Student: A lone histidine stands among the charged and nonpolar side chains of a largely helical site. The target is a group-specific protein from Bacillales, possibly just one domain of it, and the binder is a nanobody.

Target sequence: MKVESEKALRVKSLSQDILEHLMEDSTSYNHEDLKHVIEMLSRSVSDLATLYTDRECDHETALKGTISKMRISYNVLQYKETSKLVRKQDKYHPQP

Starting nanobody: EVQLVESGGGLVQAGGSLRLSCVASGISLDDDGTAWYRQPPGNERDWVATIQDDDTSYADSVKGRFTVSRDNAKNTLYLQMNSLEPEDTATYYCWDYENYIWGQGTLVTVSS

This is the structural model for those sequences.
């Protein structure tokens, strides 16, 4: 029986969050933001593929990097939606 | 207590160079994806560059001229800006994707 890592479940949840955001969002994104997101998601797929092609891969490290890149993607997509991301010295983010 | 402080901005002639710094406290930049954004006068903030796990990404308008880097020992993000153009005039901010915070910004003015 294979035990799924907490980080792998987090990656799955982030993927669902990004998809739900895009399906509900009518925002028009600029070219640079979309290229940025596509690059981050492409690197995420590369990280995940490494889990299958490198038997000695430290999957916790690879998943940590994947989570970070997917969070960058989600952040960029949310930027035009909420002005609160520009507030100084305050921490704020939309519901996960 | 999480804080980002940008510095290194100033007035520079077109074709010149500047190096910006962003010092973080209360968080470790090693763990987070971080970025430079800039806000030209009277405009929205635009993405400039991102670094995550030593991977770097750049907006097309700055590719080949700007280099983002990080010194983990100093918990500092850098932006090396070369071949500056008047269109690069903006307030430059660093951004932490994990904690959703900005610094106060540092002004770069590029004269023609």
């Amino acid at each position: 029986m294979k035990v799924e890592s907490e980080k792998a479940l987090r990656v799955k949840s982030l993927s669902q969050d990004i998809l739900e955001h895009l399906m509900e969002d009518s925002t028009s994104y600029n070219h640079e933001d979309l290229k940025h997101v596509i690059e981050m998601l492409s690197r995420s797929v590369s990280d995940l593929a490494t889990l299958y092609t490198d038997r000695e891969c430290d999957h916790e490290t690879a998943l940590k990097g994947t989570i970070s890149k997917m969070r960058i993607s989600y952040n960029v997509l949310q930027y035009k939606e909420t002005s609160k991301l520009v507030r100084k010295q305050d921490k704020y983010h939309p519901q996960p | 207590e999480v804080q980002l402080v940008e510095s290194g901005g100033g007035l520079v002639q077109a074709g010149g160079s500047l190096r910006l710094s962003c010092v973080a406290s209360g968080i470790s930049l090693d763990d987070d994806g971080t970025a430079w954004y800039r806000q030209p006068p009277g405009n929205e903030r635009d993405w400039v560059a991102t670094i995550q796990d030593d991977d770097t990404s750049y907006a097309d308008s700055v590719k080949g001229r700007f280099t983002v880097s990080r010194d983990n020992a100093k918990n500092t993000l850098y932006l090396q800006m070369n071949s500056l153009e008047p269109e690069d005039t903006a307030t430059y901010y660093c951004w932490d994707y994990e904690n959703y915070i900005w610094g106060q910004g540092t002004l770069v003015t590029v004269s023609s």

How does the nanobody meet that histidine?

Tutor: Numbering each chain sequentially, it is the target's His36, which lies against the binder's Trp47 and hydrogen-bonds to the binder's Thr50. Every structure and binding effect here is computed, not measured. We compare each variant with the baseline, the best design so far.

Student: Is the variant with G33F, D55F and Y100F predicted to bind more tightly than the starting design?

Tutor: No; predicted binding is far weaker, with no reliable placement on the target. In the baseline, CDR1's Gly33 grazes target Ser68 and Ile72, CDR2's Asp55 forms a salt bridge with target Arg43, and CDR3's Tyr100 rests on target Leu85. Crowding at 33 or losing the charge at 55 could hurt, but the effects can't be separated.

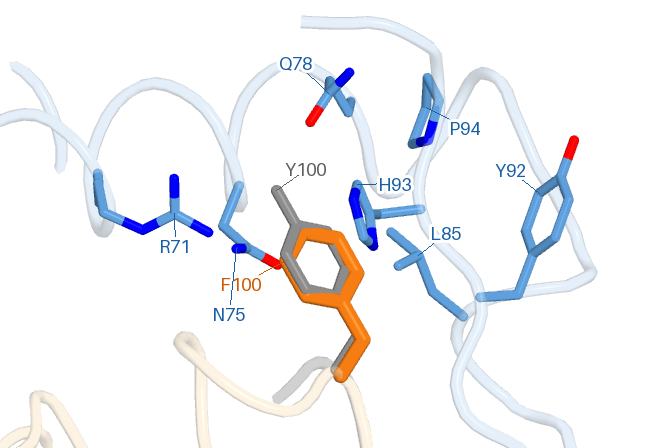
Y100F on the earlier pose near target Asn75 and Leu85, with the old side chain gray, the new one orange and target residues blue. Throughout, dashed lines are the polar contacts of just the one model drawn; only those that persist from model to model count as bonds in the text.

Student: Gain, loss or no change from Y97L?

Tutor: A large predicted loss. Tyr97, in CDR3, lies against target Ile72 and Asn75, while the leucine variant finds no convincing fit. Leucine is hydrophobic too, so the ring's broad, flat shape probably matters.

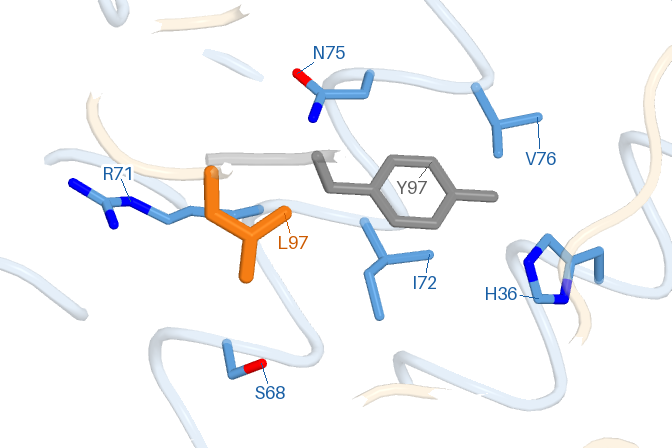
Y97L beside target Ile72, Asn75 and Val76.

Student: If the binder carried T50H and E98W, would its binding get stronger?

Tutor: No, it is expected to weaken sharply, and the binding mode becomes uncertain. The edits replace CDR2's Thr50, the hydrogen-bond partner of target His36, and CDR3's Glu98, which pairs with target Arg71. Both new side chains are bulkier, and either could be responsible.

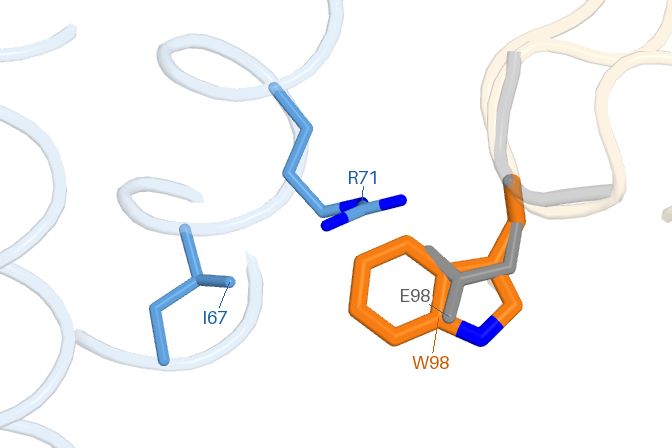
E98W on the earlier pose, near target Ile67 and Arg71.

Student: Are D55K, S57N and Y100S likely to strengthen binding?

Tutor: No, they probably weaken it greatly; no dependable complex emerges. Lysine puts a positive charge where Asp55 pairs with target Arg43, which could be repulsive. But the variant also replaces CDR2's Ser57, which hydrogen-bonds to target Glu39, and removes the ring resting on target Leu85.

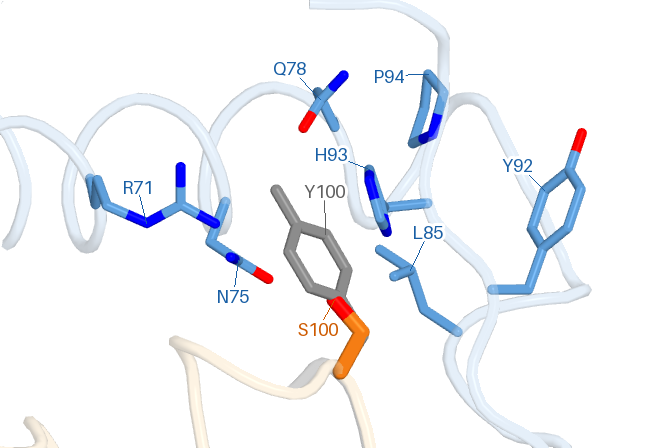
Y100S on the earlier pose, near target Asn75 and Leu85.

Student: Is binding gained or reduced with Q52V and D55E?

Tutor: Gained, in the prediction. CDR2's Gln52 hydrogen-bonds to target Ser68 and Lys69; valine gives up those bonds but still presses against target Lys69 and Ile72. Glu55 keeps the salt bridge to target Arg43, despite nearing the target's negative Asp47. The binder shifts, and its Thr56 gains a backbone hydrogen bond to Arg43. Either edit may drive the gain, and both enter the baseline.

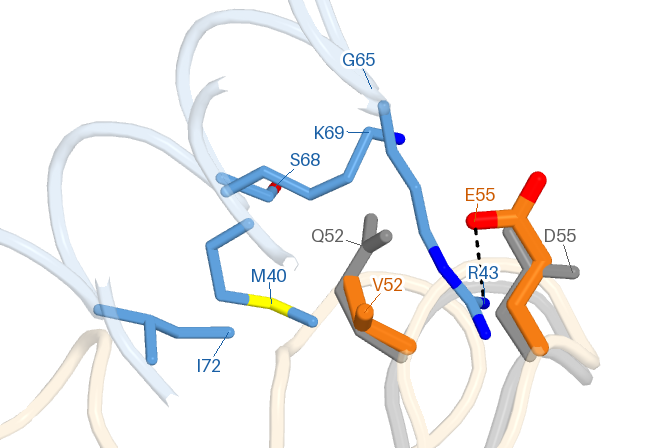
Q52V and D55E among target Arg43, Ser68, Lys69 and Ile72.

Student: Is E98F expected to increase affinity for the target?

Tutor: Yes, an increase is expected. The binder's Glu98 trades its salt bridge with target Arg71 for a ring lying against that arginine and target Ser68. Arginine offers a flat face and a hydrocarbon stem as well as a charge, and covering those may be worth more than an exposed ion pair. Phe98 carries forward.

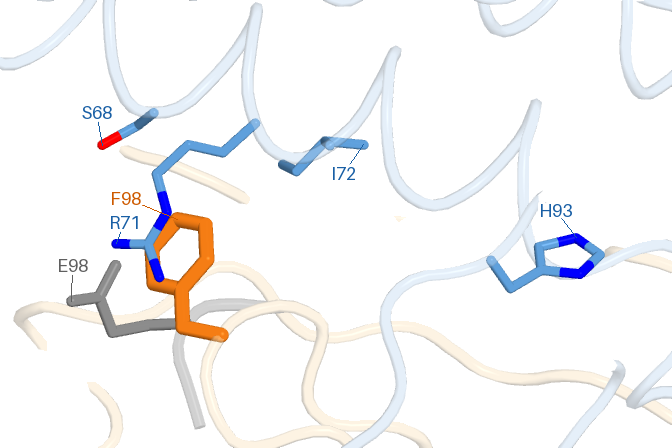
E98F beside target Ser68, Arg71 and Ile72.

Student: Does the S57D variant bind more tightly than this baseline?

Tutor: No; computed binding is much weaker, and the nanobody has no clear resting place. Its Ser57 hydrogen-bonds to target Glu39. Aspartate likely replaces a hydrogen-bond donor with a charge that repels the glutamate.

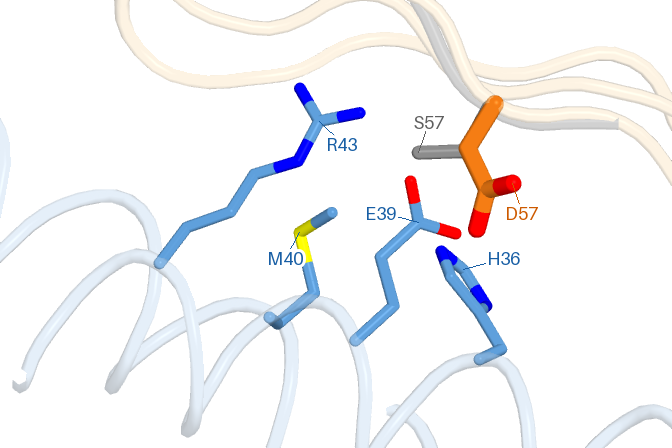
S57D on the earlier pose, near target Glu39 and Arg43.

Student: Gain, loss or no change from Y97P with Y100L?

Tutor: A heavy loss, as modelled. In the current baseline, Tyr97 covers target Ile72, Asn75 and Val76, with a backbone hydrogen bond to Asn75, while Tyr100 only brushes the target. The variant sits differently: Pro97 meets target Ser68, Ile72 and Arg71, and Leu100 also reaches Arg71. New contacts form, but the binder's Val52 leaves Ile72 and its Glu55 loses a salt bridge that the baseline makes with target Lys69. Removing the ring at 97 is a plausible cause, though it isn't isolated here.

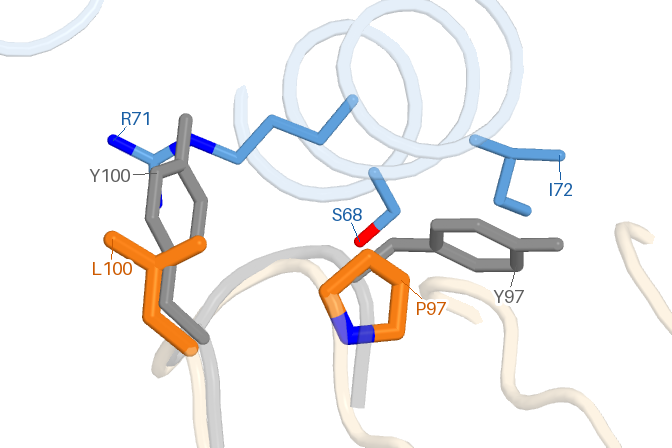
Y97P and Y100L near target Ser68, Arg71 and Ile72, with the old binder laid onto the new pose.

Student: With E55N and Y100I, would binding get stronger?

Tutor: No, it is predicted to weaken instead. The binder's Glu55 bridges target Arg43 and Lys69, whereas neutral asparagine keeps only a hydrogen bond and packing with Arg43. The binder moves, and its Thr56 loses the backbone bond to that arginine. Ile100, like the tyrosine, hardly meets the target, so the lost charge seems the likelier explanation.

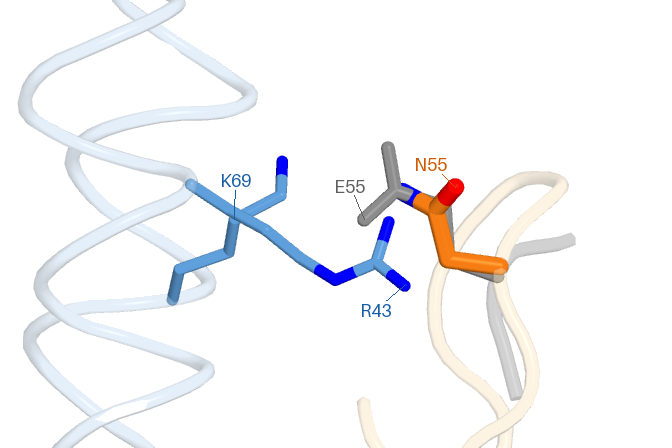
E55N beside target Arg43 and Lys69.

Student: Are T34L, Y97F and Y100K likely to strengthen binding?

Tutor: Yes, likely. The binder's Phe97 keeps the tyrosine's contacts and adds target His36, so dropping the hydroxyl may let the ring settle more snugly. Position 34, in CDR1, has no lasting target contact before or after, and Lys100 just skims target Asn75. The contacts point to Phe97, but the others could help indirectly. All three join the baseline.

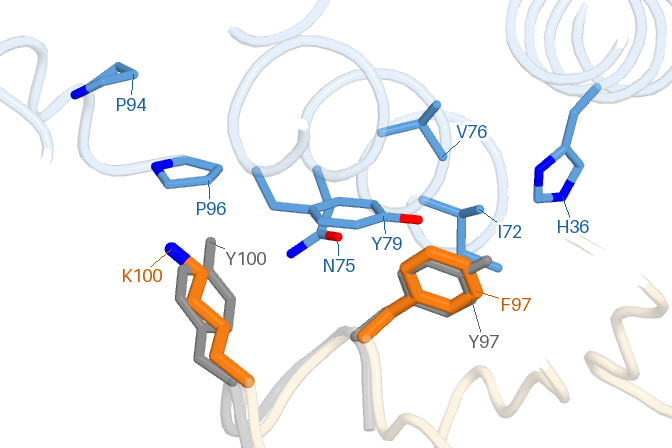
Y97F and Y100K near target His36, Ile72, Asn75 and Val76.

Student: Is binding gained or reduced with G33I, S57Y and F97L?

Tutor: Greatly reduced, according to the prediction, which yields no trustworthy arrangement. The variant adds bulk where Gly33 grazes target Ile72, replaces the serine bonded to target Glu39, and removes the ring at 97. Leucine there fares badly alone on the starting design, so it may be enough to explain this.

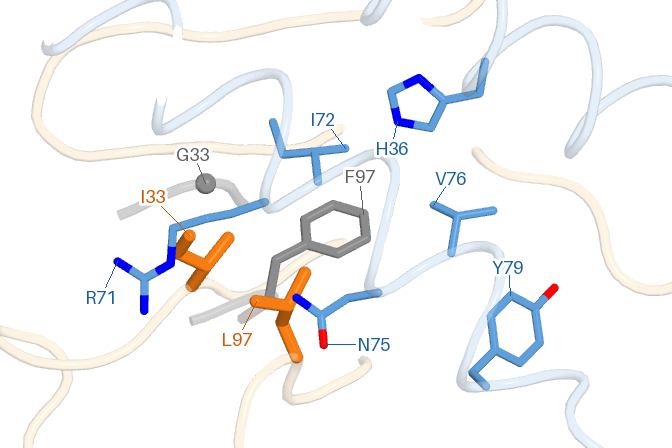
F97L and G33I near target His36, Ile72 and Asn75.

Student: Is F97S expected to increase affinity?

Tutor: No; a large decrease is expected. The binder's Ser97 touches only target Asn75, losing the ring's contacts with His36, Ile72 and Val76 and the backbone hydrogen bond. The nanobody shifts, and CDR1's Asp31 loses its salt bridge to target Lys64. The ring apparently helps position the whole binder.

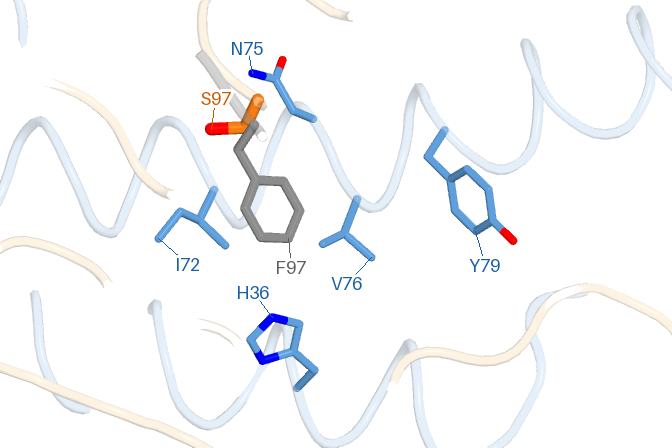
F97S beside target His36, Ile72, Asn75 and Val76.

Student: Does the variant with T56Y, A59R and F97S bind more tightly than the baseline?

Tutor: No; modelled binding is far weaker. In CDR2, Arg59 adds a salt bridge to target Glu32, which Ala59 merely touches, but Tyr56 loses the backbone bond to target Arg43. The binder repositions, taking Ser97 away from target His36 and Val76 toward Ser68 and Arg71. The new polar contacts don't appear to compensate for the missing ring.

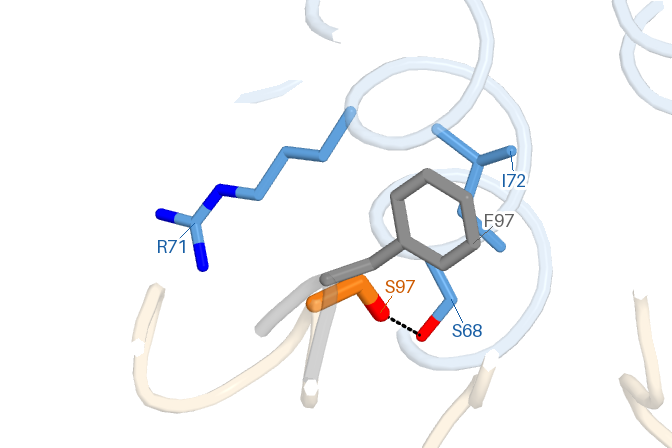
F97S near target Ser68, Arg71 and Ile72, with the old binder laid onto the new pose.

Student: Gain, loss or no change from D31Y and E55M?

Tutor: A predicted loss. The binder's Tyr31 still touches target Lys64, and its Met55 lies against target Met40, Arg43 and Lys69, but the salt bridges from both positions disappear. So do Thr56's backbone bond and some packing on target Glu32. This suggests that packing alone is a poor substitute for charge in at least one of these places.

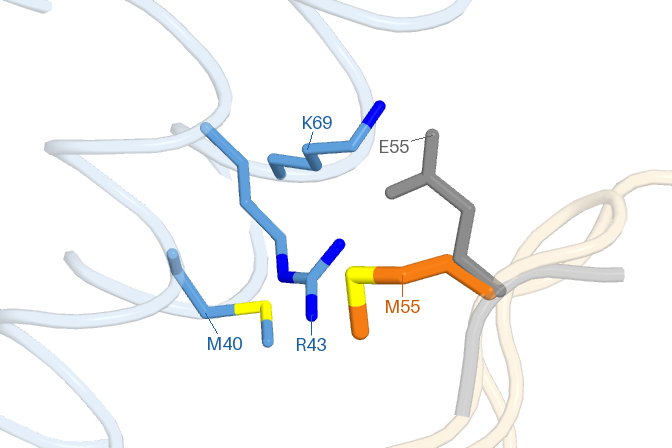
E55M among target Met40, Arg43 and Lys69.

Student: If the binder carried F97G, would binding get stronger?

Tutor: No, it is computed to weaken drastically, leaving no well-defined complex. Glycine has no side chain to cover target His36, Ile72, Asn75 and Val76, and it may also loosen CDR3.

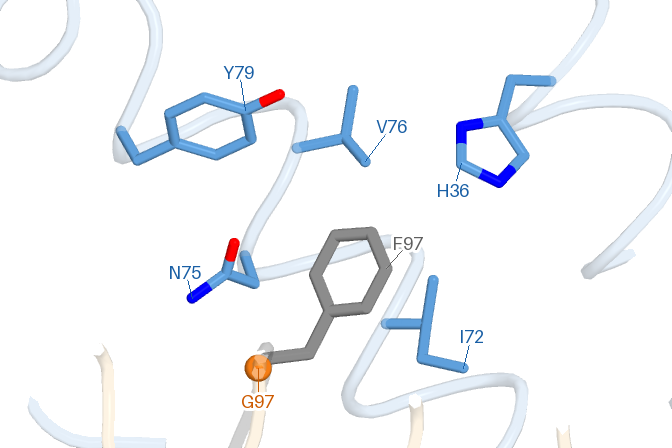
F97G on the earlier pose, near target His36, Ile72 and Val76.

Student: Are T56R and F97W likely to strengthen binding?

Tutor: No, they probably weaken it substantially. The binder's Arg56 keeps the backbone bond to target Arg43, and its Trp97 meets the same residues as phenylalanine. The binder shifts and its Trp47 leaves target Glu32, but the contacts hardly explain so large a drop. An oversized ring or an added positive charge near Arg43 could be the cause.

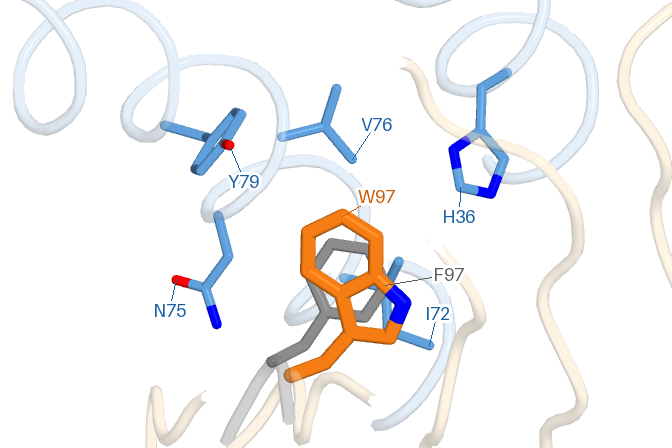
F97W beside target His36, Ile72, Asn75 and Val76.

Student: Which design comes out best overall?

Tutor: The one carrying T34L, Q52V, D55E, Y97F, E98F and Y100K. It is predicted to bind far better than the start, with moderate confidence in the modelled interface.

Final sequence: EVQLVESGGGLVQAGGSLRLSCVASGISLDDDGLAWYRQPPGNERDWVATIVDDETSYADSVKGRFTVSRDNAKNTLYLQMNSLEPEDTATYYCWDFFNKIWGQGTLVTVSS

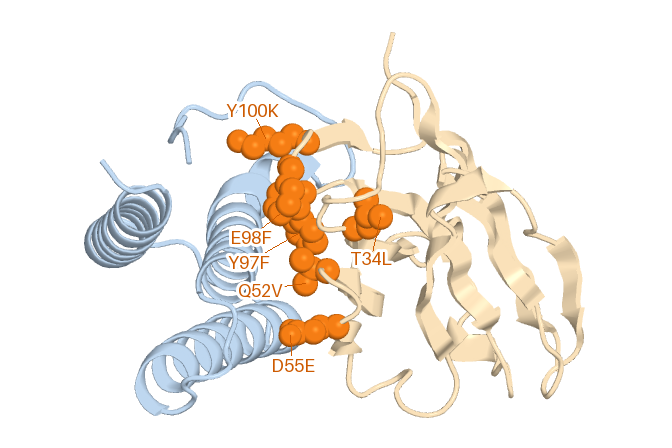
The final complex, with the target pale blue, the binder pale orange and side chains that differ from the start as orange spheres.

Student: What does this target want from a binder?

Tutor: The predictions favor a six-membered aromatic ring at binder position 97, with the best design placing phenylalanine over target His36, Ile72, Asn75 and Val76. Another phenylalanine at 98 suits target Ser68 and Arg71, and valine at 52 fits against Ile72. Around that core, they favor an acid at 55 for target Arg43 and Lys69, and serine at 57 for target Glu39. The best design also keeps Asp31 paired with target Lys64, and Trp47 and Thr50 against His36.

They argue against small or aliphatic residues at 97 and a negative charge at 57. Removing the acid at 55, enlarging 33 or 50, and putting tryptophan at 97 or 98 also look unfavorable, though those edits appear only alongside others.